Client: The target is a NUDIX domain-containing protein: MIKAIIIRNEKILLGKRNGTYQGKWCIPCGYVEWGEDVYDAVKRELLEETGLIIEPLDVYTVLSNFHNEEQHTVGIWFMAKEGGGELLVGDDLKEVRFFSFDDLPELAFPTDRVVLKRLKEDKLIC

The starting antibody Fv, numbered sequentially along its heavy (HC) and light (LC) chains, is: VH: QVQLVQSGAEVKKPGSSVKVSCKASGYISIDLRISWVRQAPGQGLEYLGYIRPGMGTTNYNDKFKGRVTITADKSTSTAYMELSSLRSEDTAVYYCARVLYGPGSGPTIVWGQGTMVTVSS VL: DVVMTQSPLSLPVTLGQPASISCRSSQSFSSSDILEYFYWFQQRPGQSPRRLIYKASNRSSGVPDRFSGSGSGTDFTLKISRVEAEDVGVYYCMQNLNRRFTFGQGTKLEIK

Consultant: All structures and binding outcomes here are computed, not measured.

Client: With HC G54E, does the binder become less sticky toward the target?

Consultant: No, it is predicted to be about equally sticky, so the starting sequence remains the working design. This CDR-H2 glycine grazes target T20 and Y31. Glutamate rests against Y31, but HC D31 loses its hydrogen bond to target Q71, perhaps cancelling the gain.

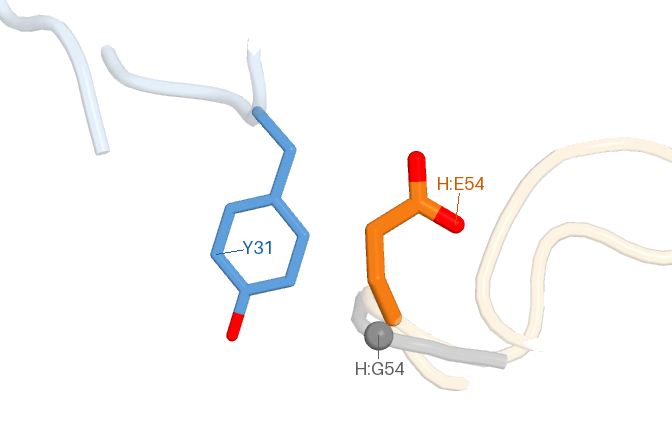
HC G54E beside target Y31, with the old side chain gray, the new one orange and target residues blue. The close-ups each come from a single predicted structure, whose polar contacts are dashed; only those that persist from model to model count as bonds in the text.

Client: What is the expected binding outcome of HC G56H?

Consultant: Probably greatly diminished binding. This CDR-H2 glycine lightly touches target G19 and T20, and the histidine variant cannot be placed reliably. The loop may need glycine's small size or backbone freedom.

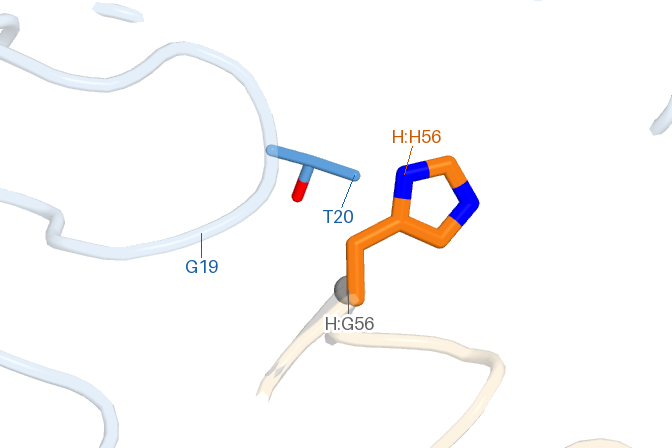
HC G56H with target G19 and T20.

Client: Is LC I34L beneficial, detrimental or neutral?

Consultant: Beneficial, by prediction, and it enters the working design. In CDR-L1, isoleucine lies against target I53, whereas leucine meets target L47. Both are hydrophobic, so the different branching probably gives a better fit.

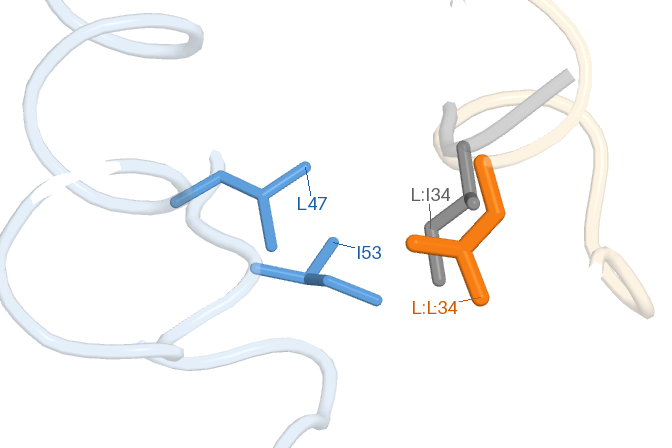
LC I34L with target L47 and I53.

Client: Where does LC D33E + LC L34I stand relative to the working design?

Consultant: About level in predicted binding, so neither mutation is kept. Glutamate retains aspartate's contact with target I53 but loses its salt bridge to target K43, while LC position 34 shifts from target L47 back to I53. The contacts don't explain why this costs so little.

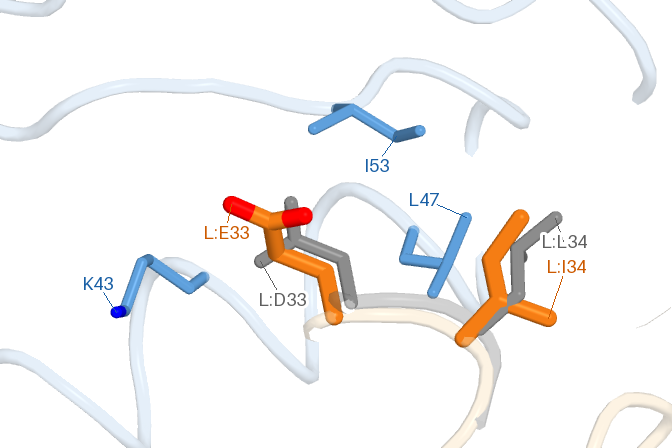
LC D33E + LC L34I with target K43, L47 and I53.

Client: Would switching to HC R52V + HC Y101N improve our hit?

Consultant: No, it is a large predicted setback, with no dependable bound structure. HC R52 in CDR-H2 forms salt bridges with target E45 and D92. HC Y101 in CDR-H3 lies against target E33, G35 and E36 and shares a backbone hydrogen bond with target W34. Losing the charge, the ring or both could be responsible.

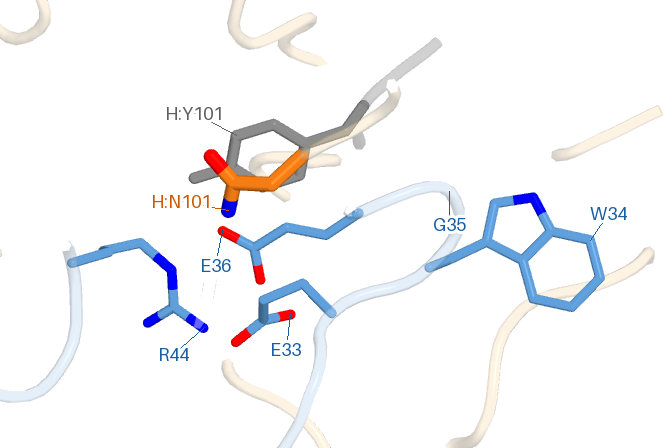
HC Y101N, laid onto the earlier design's pose, with target E33, W34, G35, E36 and R44.

Client: Would HC N59S hurt how the binder sticks?

Consultant: No, no real effect is expected, and asparagine stays. It only brushes target D91 from CDR-H2, while serine sits against D91 and hydrogen-bonds to it. That bond may merely repay the cost of displacing water.

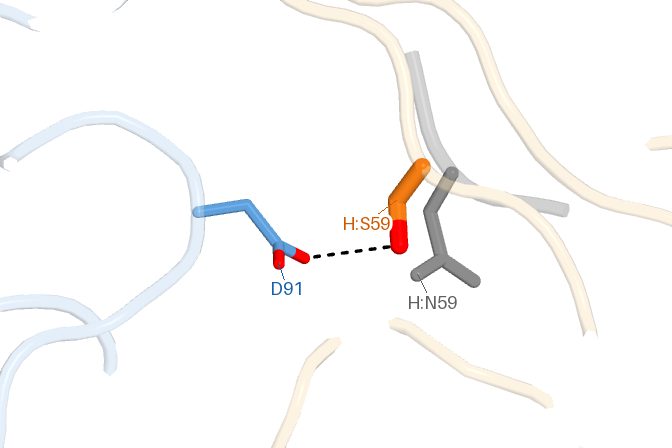
HC N59S with target D91.

Client: Does HC M55H make the binder less sticky?

Consultant: Yes, far less sticky in the prediction. This CDR-H2 methionine leans on target D92 and shares a backbone hydrogen bond with target T20. Histidine gives no trustworthy placement; its polar ring may suit the site poorly.

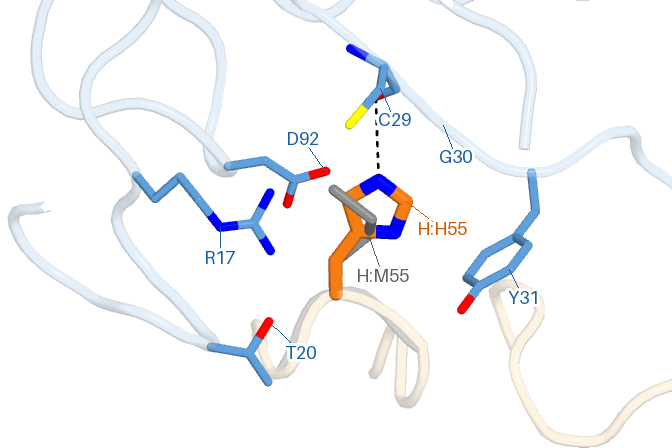
HC M55H with target R17, T20, C29, G30, Y31 and D92.

Client: What should we expect from HC M55F?

Consultant: Much improved predicted binding, and it joins the working design. Phenylalanine keeps the contacts with target T20 and D92 and also covers target C29, G30 and Y31. A flat, nonpolar ring plausibly fits that surface better than flexible methionine or polar histidine. Elsewhere, HC I30 meets target Y31 and HC R98 forms a salt bridge with target E33. HC L32 leaves both those target residues, and HC D31 loses its bond to target Q71 and nears the like-charged E33.

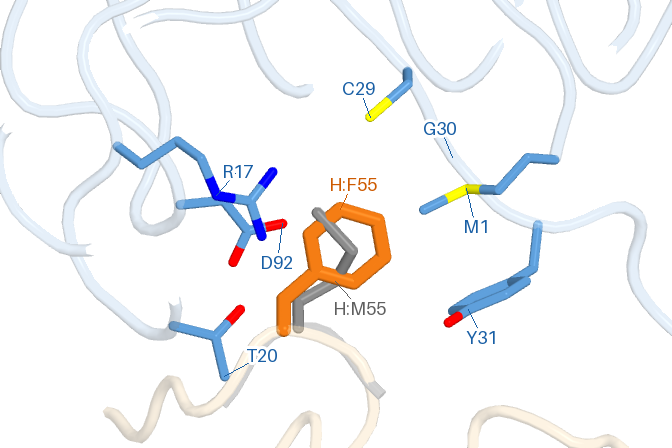
HC M55F with target M1, R17, T20, C29, G30, Y31 and D92.

Client: Choose one label for HC Y50F + LC Y37I: beneficial, detrimental or neutral.

Consultant: Detrimental, strongly so by prediction, and the bound arrangement is uncertain. Both tyrosines press against an acid and hydrogen-bond to it: HC Y50 in CDR-H2 with target D91, and LC Y37 in CDR-L1 with target E48. The latter also touches target L47. Removing the hydroxyls may matter, but neither mutation can be blamed alone.

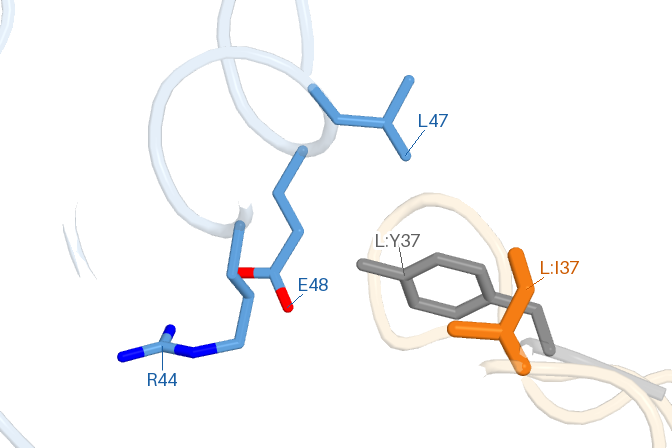
LC Y37I with target R44, L47 and E48.

Client: Where does HC G102R stand against the working design?

Consultant: Far behind in predicted binding. Glycine and arginine both just skim target G35 from CDR-H3. Other contacts shift, with HC L32 replacing HC I30 against target Y31, but they don't clearly explain the loss.

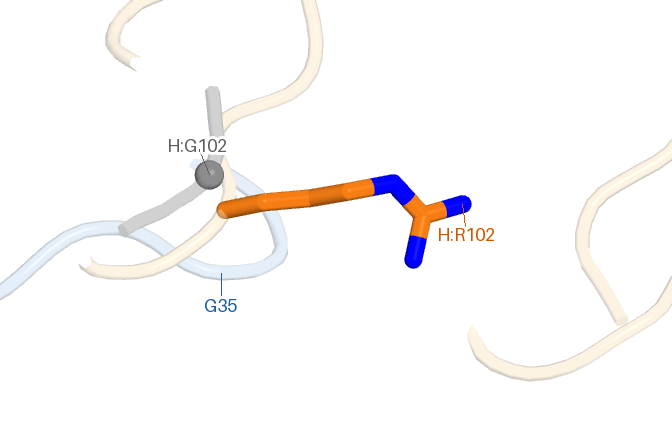
HC G102R with target G35.

Client: Would swapping in HC S29R be an improvement?

Consultant: No, a predicted setback. This CDR-H1 serine hydrogen-bonds to target E33, whereas arginine finds no lasting partner, and HC I30 leaves target Y31. A short hydroxyl seems better positioned here than a long side chain, even one of complementary charge.

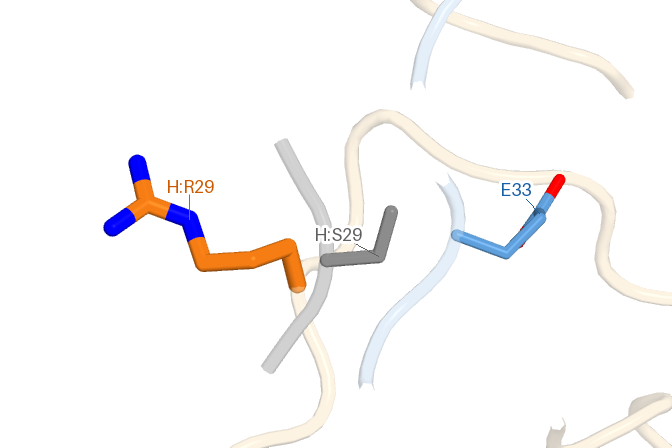
HC S29R with target E33.

Client: Would LC D33V hurt binding?

Consultant: Yes, it's predicted to hurt badly. Valine still touches target I53 but loses the salt bridge to target K43, and HC contacts rearrange. The earlier glutamate variant also lost that bridge yet held level, so negative charge or polarity may matter more than the bridge itself, though that variant carried a second mutation.

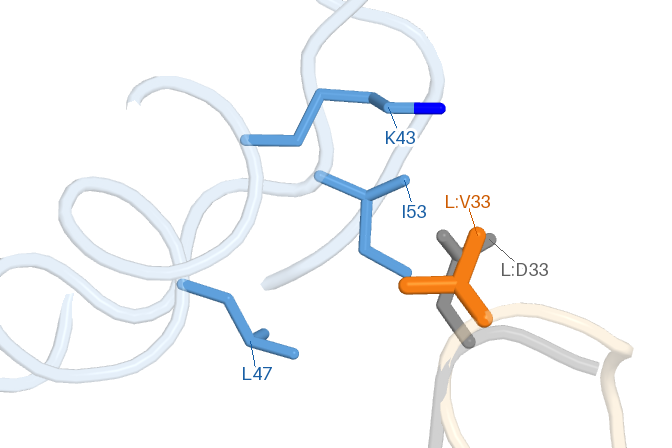
LC D33V with target K43, L47 and I53.

Client: With HC G102S, is the binder less sticky?

Consultant: Yes, it is modelled as much less sticky. Serine, like glycine, hardly reaches target G35. The salt bridge from HC R98 to target E33 disappears, but contacts with target W34 and E49 form, so the contacts are inconclusive. Since both serine and arginine fare badly, the loop may need a shape that favors glycine.

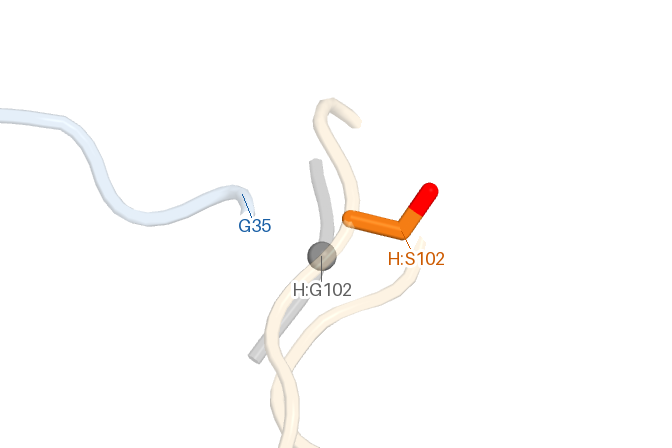
HC G102S with target G35.

Client: What is the expected outcome of HC F55A?

Consultant: Probably sharply diminished binding. Alanine preserves the backbone bond to target T20 but gives up the packing against target C29, G30, Y31 and D92. That suggests the ring itself provides the benefit.

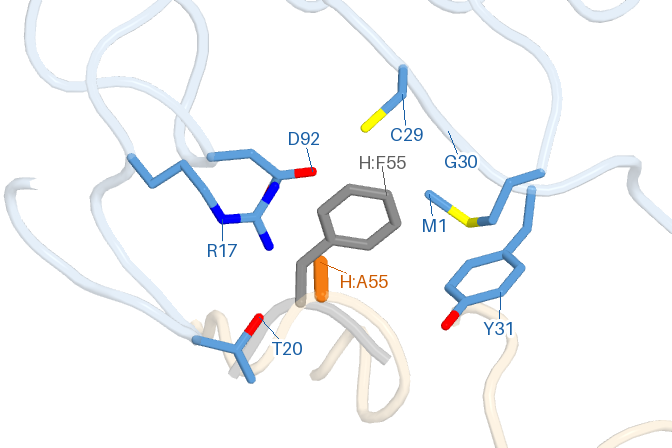
HC F55A with target M1, R17, T20, C29, G30, Y31 and D92.

Client: Which label fits HC I30K + LC N98R: beneficial, detrimental or neutral?

Consultant: Beneficial in the prediction, and both carry forward. In CDR-H1, lysine keeps isoleucine's contact with target Q71 but loses target Y31. In CDR-L3, asparagine scarcely meets target D91, whereas arginine lies against target L88 and hydrogen-bonds to the backbone of target E48, L88 and V89. Its reach and hydrogen-bond donors suit backbone carbonyls, but the gain can only be credited to the pair.

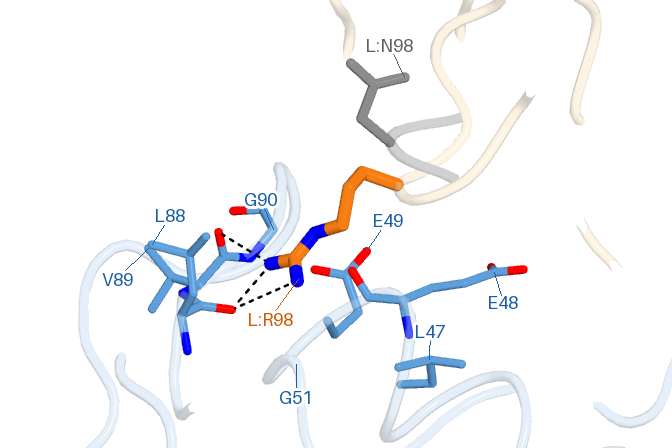
LC N98R with target L47, E48, E49, G51, L88, V89 and G90.

Client: How does HC R33K compare with the working design?

Consultant: Roughly level in computed binding, so arginine stays. This CDR-H1 position trades a salt bridge with target E48 for one with target E33, remaining near the positive target R44. One acidic partner apparently substitutes for the other.

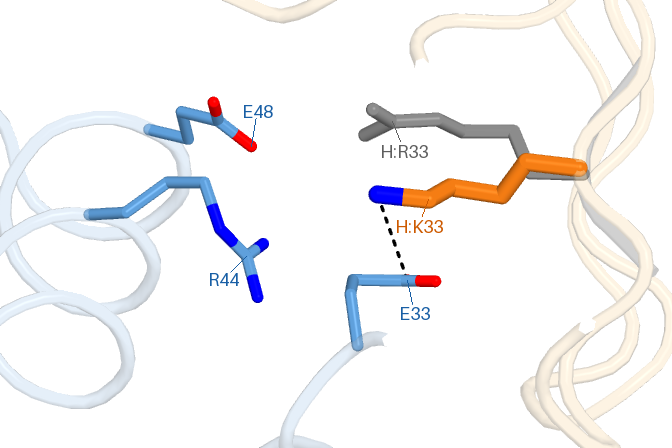
HC R33K with target E33, R44 and E48.

Client: Would moving to HC G56Y improve our hit?

Consultant: No, a setback is predicted. Tyrosine settles against target T20, which glycine only grazes, so the added contact doesn't explain the result. As with histidine, a bulky residue may strain the loop.

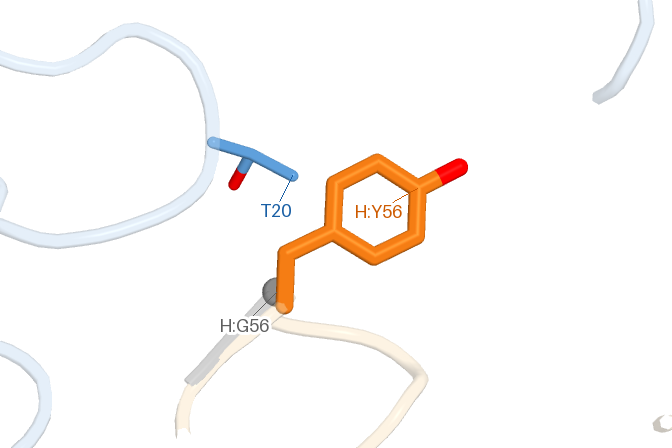
HC G56Y with target T20.

Client: Which design is best overall?

Consultant: The one carrying HC I30K + HC M55F + LC I34L + LC N98R. It is predicted to bind far better than the start, with a confidently modelled interface.

Its sequence is: VH: QVQLVQSGAEVKKPGSSVKVSCKASGYISKDLRISWVRQAPGQGLEYLGYIRPGFGTTNYNDKFKGRVTITADKSTSTAYMELSSLRSEDTAVYYCARVLYGPGSGPTIVWGQGTMVTVSS VL: DVVMTQSPLSLPVTLGQPASISCRSSQSFSSSDLLEYFYWFQQRPGQSPRRLIYKASNRSSGVPDRFSGSGSGTDFTLKISRVEAEDVGVYYCMQNLRRRFTFGQGTKLEIK

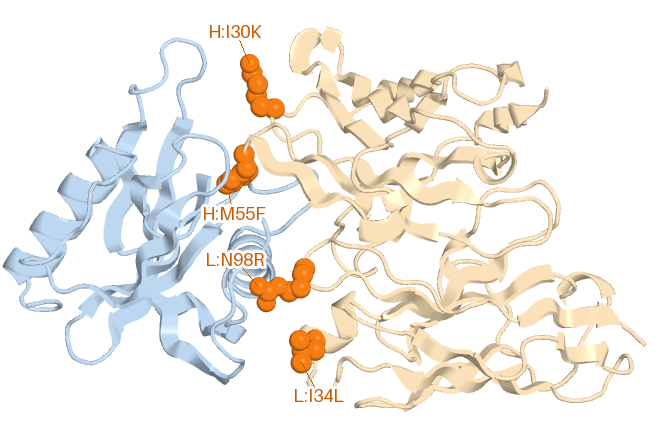
The whole final complex, with the target pale blue, the binder pale orange and side chains that differ from the start as orange spheres.

Client: What does this target want from a binder?

Consultant: The predictions favor well-fitted nonpolar side chains: above all phenylalanine at HC 55, against target C29, G30, Y31 and D92, and also leucine at LC 34, against target L47.

Around these, the favored design meets the target's acids with positive charges and hydroxyls. HC R52 and LC R99 pair with target E45 and D92, LC R100 and HC Y50 engage target D91, and LC Y37 bonds to target E48, while HC Y101 lays its ring by target E33 and E36. Their individual contributions are not isolated. HC 33 accepts arginine or lysine, LC 33 appears to prefer an acid near target K43, and HC K30 with LC R98 is favored as a pair.

The predictions argue against replacing the glycines at HC 56 and HC 102, or placing histidine or alanine at HC 55, arginine at HC 29 or valine at LC 33. They also disfavor HC R52V + HC Y101N and HC Y50F + LC Y37I. Even on this acidic surface, added positive charge seems useful only where it can reach a partner.